# Nanobody design against a helix-turn-helix DNA-binding domain protein

Target, a helix-turn-helix DNA-binding domain protein: MKVLITRGVHRVLTAIHDAPAPPTGLEICRTTGKGSGTVYPILDRLGRAGWIGTRPHPTRDGAWVYHLTYLGQLRAGLEPAARRE

Starting nanobody, numbered sequentially along the chain: QVQLQESGGGLVQAGGSLKLSCTASGLTFSKTAMGWFRQIARKKREFVASIRPGGWGTNYLDSVKGRFIISRDDAKNTLYLQMNSLKPEDTAVYYCAAPGPYGNDMTEESLKYWGQGTQVTVSS

Structure prediction before any mutation:
Amino acid sequence: MKVLITRGVHRVLTAIHDAPAPPTGLEICRTTGKGSGTVYPILDRLGRAGWIGTRPHPTRDGAWVYHLTYLGQLRAGLEPAARRE
Amino acid sequence: QVQLQESGGGLVQAGGSLKLSCTASGLTFSKTAMGWFRQIARKKREFVASIRPGGWGTNYLDSVKGRFIISRDDAKNTLYLQMNSLKPEDTAVYYCAAPGPYGNDMTEESLKYWGQGTQVTVSS
């Protein structure tokens, strides 16, 4: 699935990448200043493209946390600088 | 009006398999996260598995991981739970559930719609 990196998509990717631990969807809403009606469709689009994955929240049953996959890091231009040497 | 209806429960011997179904109406199924919960006798209802719209992401209770497979058919508005290698401790009433509008995770505060439940009984 092709993902166009709009400003909204970039904000969500950055919120996930910069978080100290994989964030929940609600935490992404807070970080981006966007409502759930905007954020969750973006997360699902990114997930279907394989740019992000989910894991269970460590303590909240049924809650999900989101992380960038290796593909997502590459496609978003967020690859660690250490591989440039 | 949102309605969720489970089917496929029954009695099975330990080591056996069952496949649960949940049909949904009154919601935009293809855009809705869905999940399965179970009520074991004398215990609180517990999360079993959940799945994102389009099936791209799934989560499982640790004790069922590798044995249970959640899936969805968005064309049929149907959620499934394939239960393999069943154990007596899997005996419970199984419920499908969905969050309300603007809620898209499977936390207690997000869950608004529940089915009536289907009994699964695993004999030794």
């Amino acid at each position: 699935m092709k993902v166009l990196i709009t400003r909204g998509v970039h904000r969500v990717l950055t919120a996930i990448h910069d978080a100290p631990a994989p964030p929940t969807g609600l935490e992404i809403c807070r970080t981006t200043g966007k409502g759930s009606g905007t954020v969750y469709p973006i997360l699902d689009r990114l997930g279907r493209a394989g740019w992000i994955g989910t894991r269970p929240h460590p303590t909240r049953d049924g809650a999900w946390v989101y992380h960038l996959t290796y593909l997502g890091q590459l496609r978003a231009g967020l690859e660690p600088a250490a591989r440039r040497e | 009006q949102v309605q969720l209806q489970e089917s496929g429960g029954g009695l099975v011997q330990a080591g056996g398999s069952l496949k649960l179904s949940c049909t949904a109406s009154g919601l935009t199924f293809s855009k809705t996260a869905m999940g399965w919960f179970r009520q074991i006798a004398r215990k609180k209802r517990e999360f079993v598995a959940s799945i994102r719209p389009g099936g791209w992401g799934t989560n499982y209770l640790d004790s069922v991981k590798g044995r249970f497979i959640i899936s969805r058919d968005d064309a049929k508005n149907t959620l499934y739970l394939q239960m393999n290698s069943l154990k007596p401790e899997d005996t419970a009433v199984y419920y499908c559930a969905a969050p309300g509008p603007y809620g898209n995770d499977m936390t207690e505060e997000s869950l608004k719609y529940w089915g009536q439940g289907t009994q699964v009984t695993v004999s030794s």

All structures and effects on binding described here are computed predictions, not measurements.

## 1. CDR2 position 57

The mutant with G to H at position 57 is predicted to bind more weakly than the parent sequence. The glycine only grazes target T54 and W64, while histidine hydrogen-bonds to T54. However, binder F47, S50 and W56 each lose an interaction, suggesting that the ring disturbs the surrounding fit.

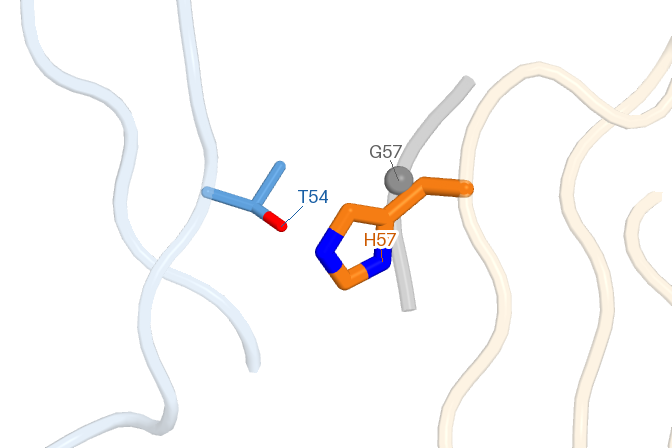
G to H at position 57 beside target T54, with the old side chain gray, the new one orange and target residues blue. The close-ups each come from a single predicted structure, whose polar contacts are dashed; the text counts only contacts that most of the models share.

## 2. CDR2 positions 50 and 59

S to N at position 50, with N to T at position 59, strongly disfavors binding in the prediction. Both original residues lie against target W64, with S50 hydrogen-bonding to it and N59 also reaching target P56. The mutant cannot be placed reliably on the target, so neither change can be singled out.

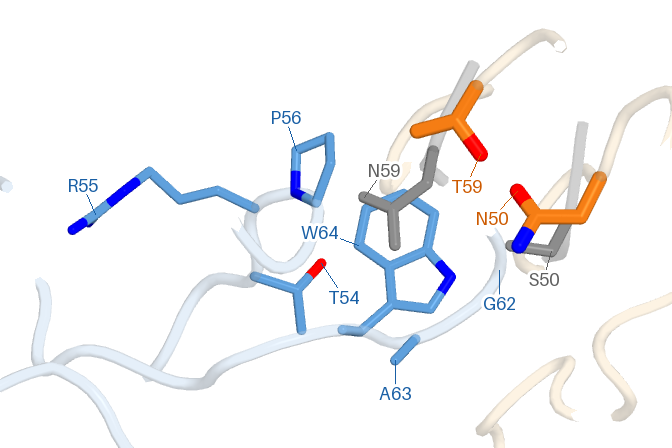
S to N at position 50 and N to T at position 59, near target P56 and W64.

## 3. CDR2 position 57

G to A at position 57 likely gives a better binder, and this mutant becomes the parent sequence. Alanine only brushes target T54, so contacts do not explain the gain. Its methyl group may steady the backbone while demanding much less room than histidine.

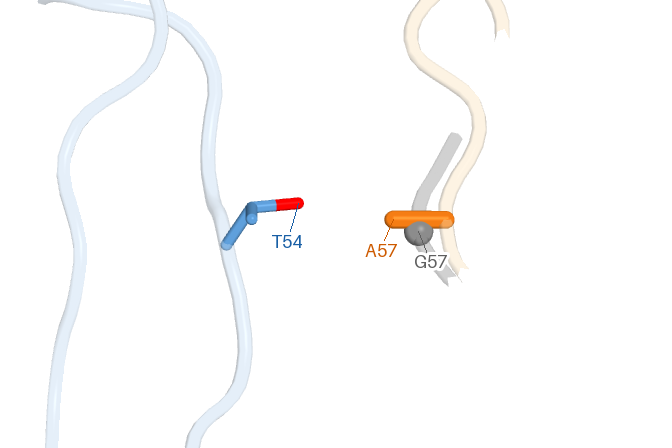
G to A at position 57, beside target T54.

## 4. CDR2 positions 50 and 52

S to L at position 50, with R to H at position 52, is predicted to reduce affinity sharply. Both new side chains still meet target W64, but the salt bridge from R52 to target D44 disappears. Binder W56 and N59 also lose packing. Histidine, shorter and mostly uncharged, is probably a poor substitute beside this acidic helix residue.

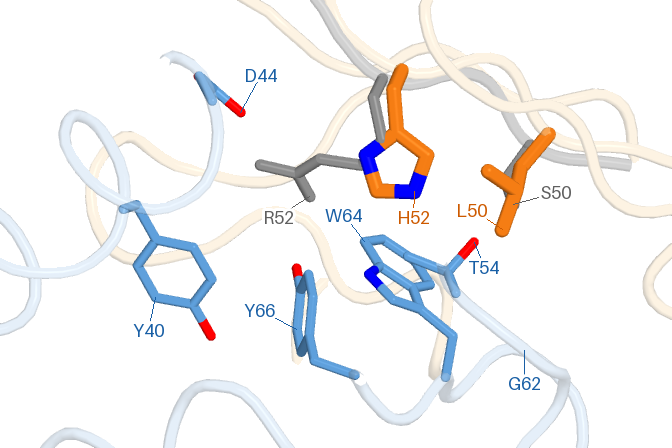
S to L at position 50 and R to H at position 52, near target D44 and W64.

## 5. CDR2 positions 52 and 54

With R to S at position 52 and G to I at position 54, the mutant is expected to bind far more weakly. Isoleucine rests against target R48, which glycine hardly reaches, and binder D105 gains a hydrogen bond to the backbone of target W64. Serine keeps contact with W64 but gives up the bridge to target D44, a plausible cause of the decline.

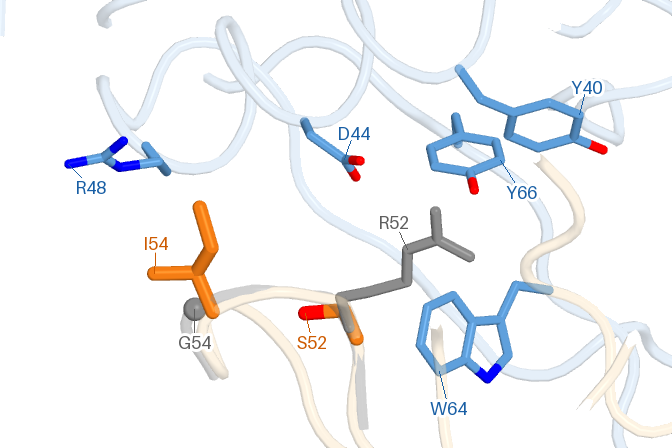
R to S at position 52 and G to I at position 54, near target D44, R48 and W64.

## 6. CDR3 positions 105 and 106

D to Y at position 105, with M to L at position 106, disfavors binding in the model. Position 105 moves from target A63 to Y40. Position 106 loses steady contact, including its backbone hydrogen bond with target G62. Leucine can offer the same backbone bond, so the bulky tyrosine may be displacing the loop.

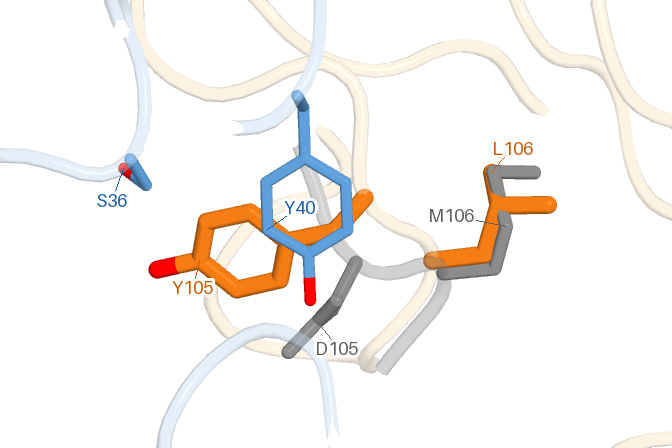
D to Y at position 105 and M to L at position 106, near target S36 and Y40, with the old binder laid onto the new pose.

## 7. CDR2 position 57

A to P at position 57 likely makes a much poorer binder. Alanine sits lightly against target T54, whereas the proline mutant has no dependable pose. Proline removes a backbone NH and restricts backbone angles, which could distort CDR2 right beside binder W56.

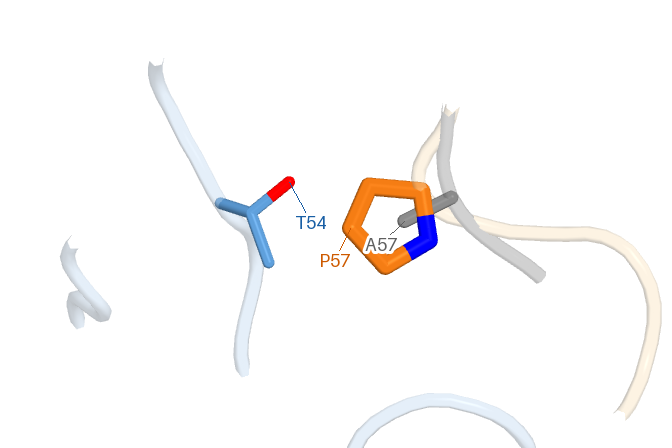
A to P at position 57 near target T54, with the mutant laid onto the earlier design's pose.

## 8. CDR2 position 52 and CDR3 position 104

R to G at position 52, with N to D at position 104, causes a large drop in predicted affinity. The aspartate keeps asparagine's packing against target Y40 and adds hydrogen bonds to Y40 and the backbone of target G25. Binder D105 also pairs with target R60. These gains apparently cannot offset the loss, around target D44, of both the R52 salt bridge and binder P53's packing.

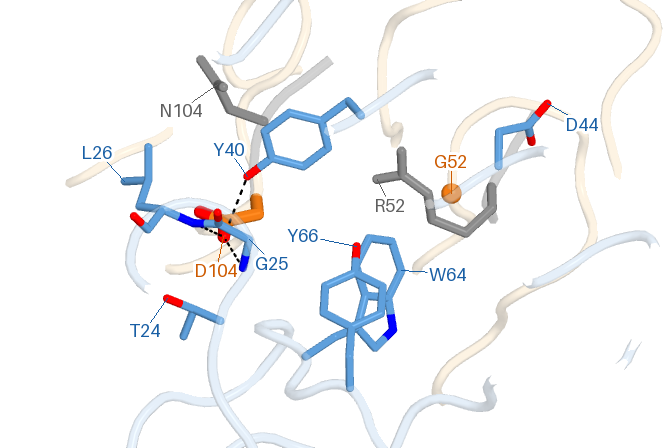
R to G at position 52 and N to D at position 104, near target G25, Y40, D44 and W64.

## 9. CDR2 position 52 and CDR3 position 102

The mutant with R to P at position 52 and Y to F at position 102 is modelled as binding far more weakly. Phenylalanine settles against target S36, G37 and P41, where tyrosine only skims S36 and Y40. Proline, however, keeps neither of arginine's contacts with target D44 and W64. Extra CDR3 packing again seems insufficient without the salt bridge.

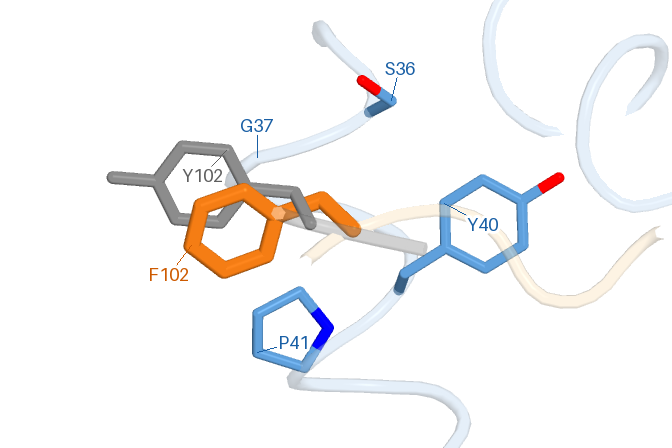
Y to F at position 102, near target S36, G37, Y40 and P41.

## 10. CDR2 position 59 and CDR3 position 106

N to M at position 59, with M to L at position 106, is predicted to favor binding, and both changes enter the parent sequence. Methionine retains asparagine's contacts with target P56 and W64, offering those rings a more hydrophobic partner. Leucine keeps the backbone bond with target G62 and newly reaches W64, as does binder D105. Better nonpolar coverage of W64 may explain the gain, though the changes are not separated.

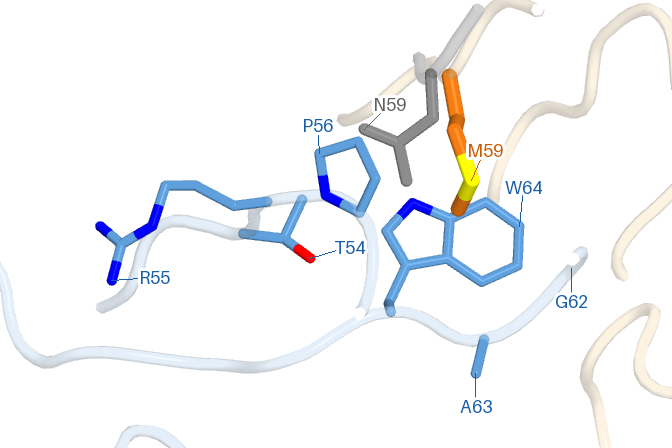
N to M at position 59, near target P56 and W64.

## 11. CDR2 position 56 and CDR3 position 102

W to P at position 56, with Y to F at position 102, likely gives a far poorer binder. The tryptophan hydrogen-bonds to target D44 and spans helix residues G47 and R48 and strand residues I52, T54 and Y66. Proline holds none of these. The pose shifts, binder R52 loses its salt bridge, and position 102 moves from target L26 and S36 to G37, Y40 and P41. Losing the large indole is the likelier cause.

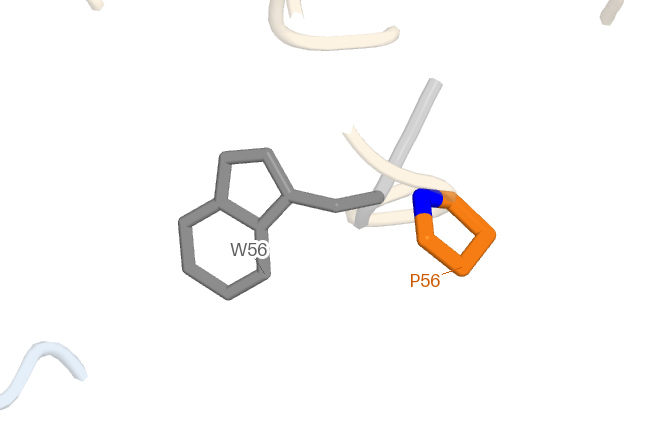
W to P at position 56, with the old binder laid onto the new pose and no target residue close enough to draw.

## 12. CDR2 positions 57 and 59

A to W at position 57, with M to F at position 59, is expected to lower affinity greatly. Alanine has faint contact with target T54 and W64, and methionine lies against P56 and W64. The mutant yields no trustworthy complex, possibly because two rigid aromatic side chains crowd the target's strands.

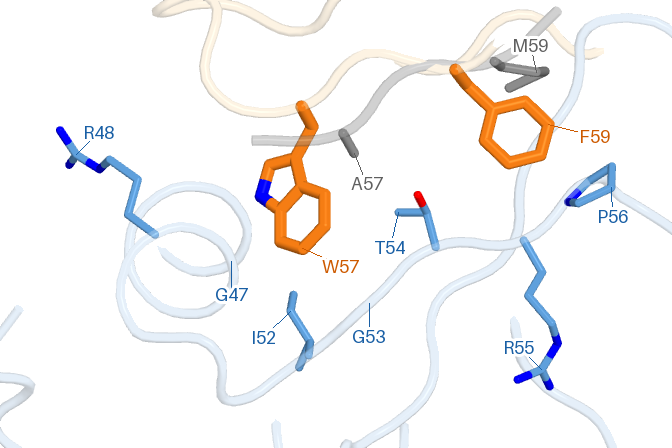
A to W at position 57 and M to F at position 59, near target G53, T54 and P56.

## 13. CDR3 position 102

With Y to H at position 102, the mutant and the parent sequence are predicted to bind about equally, and the parent stays. Tyrosine contacts target L26 and makes a backbone hydrogen bond to S36, while histidine only grazes both. Those interactions therefore appear to contribute little.

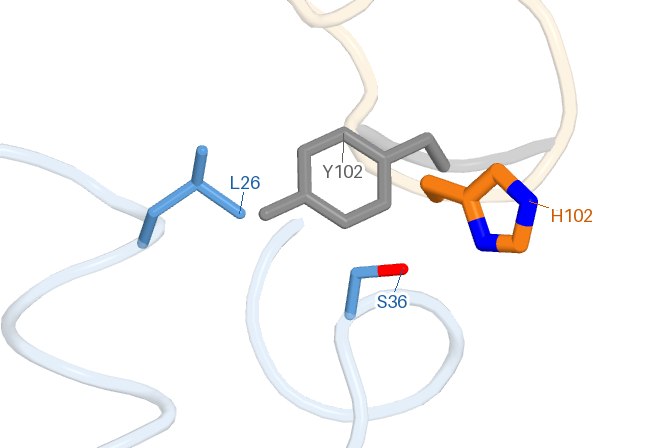
Y to H at position 102, near target L26 and S36.

## 14. CDR2 position 57 and CDR3 position 107

A to P at position 57, with T to M at position 107, heavily disfavors binding in the prediction. In the parent sequence, A57 is close to target T54 and W64, and T107 rests on target A63. The mutant has no reliable placement. Proline alone has this effect in mutant 7, so little can be learned about the methionine.

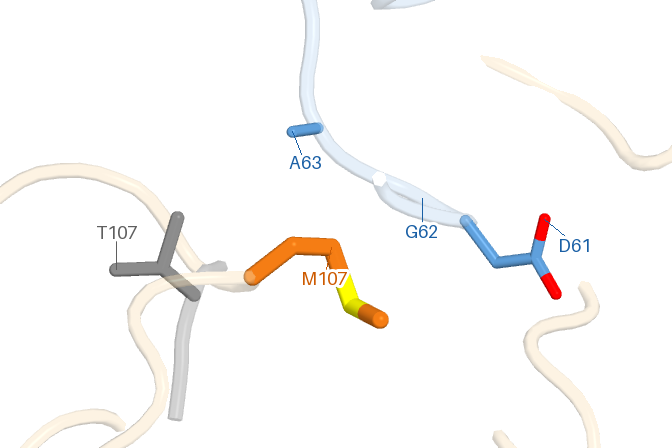
T to M at position 107, near target D61, G62 and A63.

## 15. CDR2 positions 50 and 52

S to G at position 50, with R to H at position 52, likely makes a poorer binder. Glycine gives up most of serine's contact with target W64. Histidine stays against W64 and hydrogen-bonds to target Y66, while binder N104 gains a hydrogen bond to target D44. These bonds may soften the loss of the R52 salt bridge without replacing it.

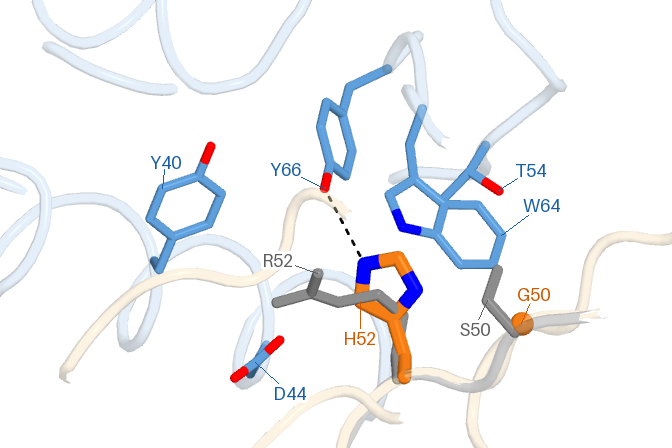
S to G at position 50 and R to H at position 52, near target D44, W64 and Y66.

## 16. CDR2 positions 57 and 59

A to G at position 57, with M to N at position 59, lowers predicted affinity. Both changes restore starting residues, and their target partners remain T54, P56 and W64. Contacts thus do not explain the decline, though it fits a preference for a firmer backbone at 57, a nonpolar side chain at 59, or both.

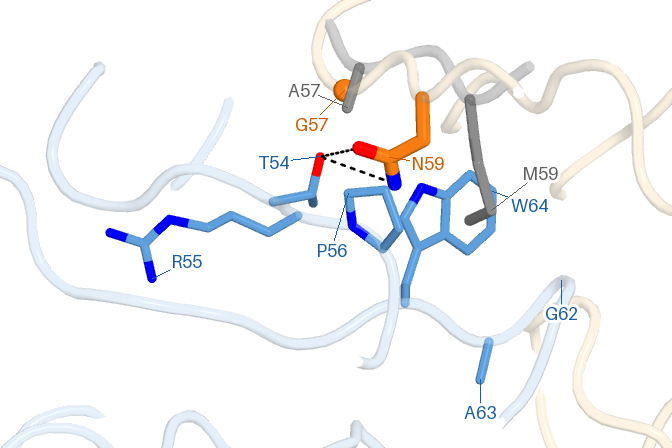
A to G at position 57 and M to N at position 59, near target T54, P56 and W64.

## 17. CDR3 positions 103 and 106

The mutant with G to S at position 103 and L to H at position 106 is expected to bind more weakly. Serine, like glycine, hardly engages target S36 and Y40. Histidine preserves the backbone bond with target G62 but loses leucine's packing on W64, and binder S50 and D105 lose theirs too. Although binder A57 gains contact there, thinner coverage of W64 may be responsible.

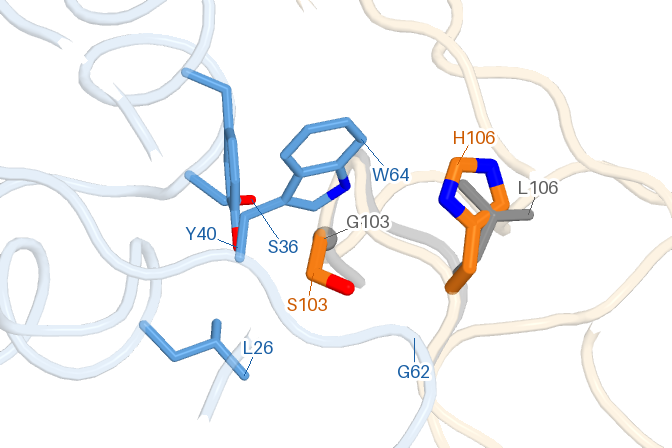
G to S at position 103 and L to H at position 106, near target S36, Y40, G62 and W64.

## 18. CDR2 position 50 and CDR3 position 103

S to G at position 50, with G to P at position 103, favors binding in the model, and the mutant becomes the parent sequence. Proline fits against target L26 and Y40, where glycine has only faint contact with S36 and Y40, and may also stiffen CDR3. Position 50 draws back from target W64, while binder A57 and M59 gain packing on target T54 and A63, respectively. Neither change is tested alone, so the credit remains undivided.

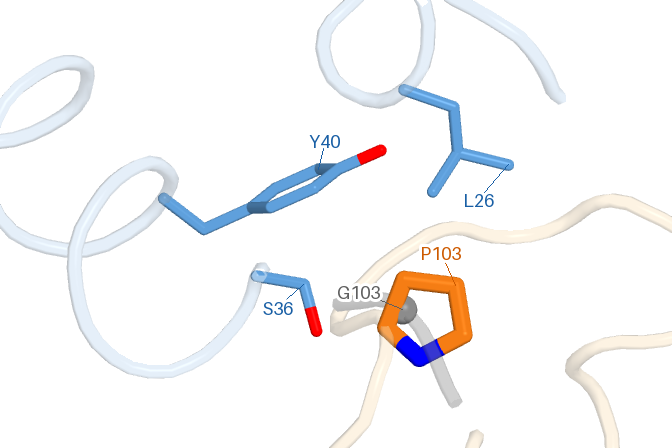
G to P at position 103, near target L26, S36 and Y40.

## 19. CDR3 position 102

Y to H at position 102 is likely on par with the parent sequence, which is retained. Both rings lie against target G37. As in mutant 13, this position seems to have no particular need for tyrosine.

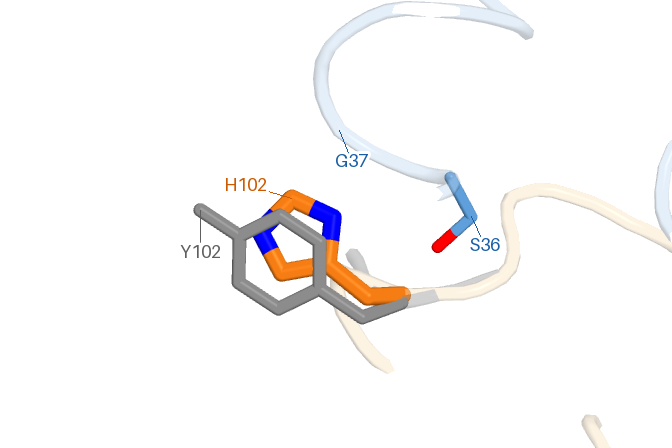
Y to H at position 102, near target S36 and G37.

## The resulting design

The best design is mutant 18: QVQLQESGGGLVQAGGSLKLSCTASGLTFSKTAMGWFRQIARKKREFVAGIRPGGWATMYLDSVKGRFIISRDDAKNTLYLQMNSLKPEDTAVYYCAAPGPYPNDLTEESLKYWGQGTQVTVSS

It carries S to G at position 50, G to A at position 57, N to M at position 59, G to P at position 103 and M to L at position 106. Its interface is modelled with confidence, and it is predicted to bind far better than the starting nanobody.

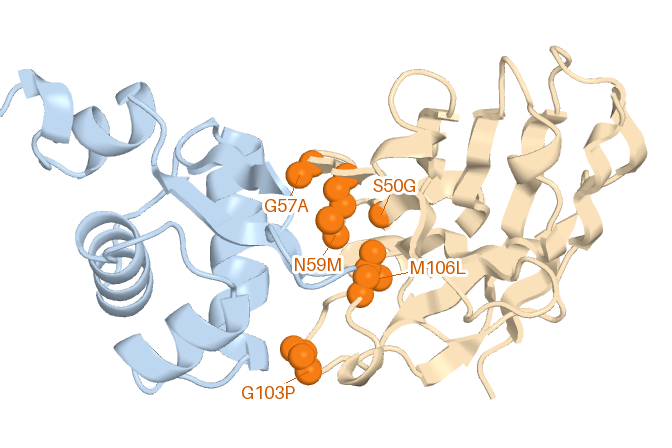
The final complex, with the target pale blue, the binder pale orange and side chains that differ from the start as orange spheres.

## What this target wants from a binder

The predictions favor a CDR2 anchored on target D44, with binder R52 supplying a salt bridge and W56 a hydrogen bond and broad aromatic packing across helix and strand. Every mutant replacing either residue fares worse, although each also carries another change.

Around target W64, the predictions favor nonpolar side chains: methionine at binder position 59 and leucine at 106, whose backbone bonds with target G62. Position 57 does best with alanine, and position 50 appears to suit a small residue. In CDR3, proline at 103 fits target L26 and Y40, while 102 accepts tyrosine or histidine.

The changes to avoid are proline or histidine at binder position 57, probably added bulk at 50 or an aromatic pair at 57 and 59, and any trade of the salt bridge to target D44 for extra contacts elsewhere.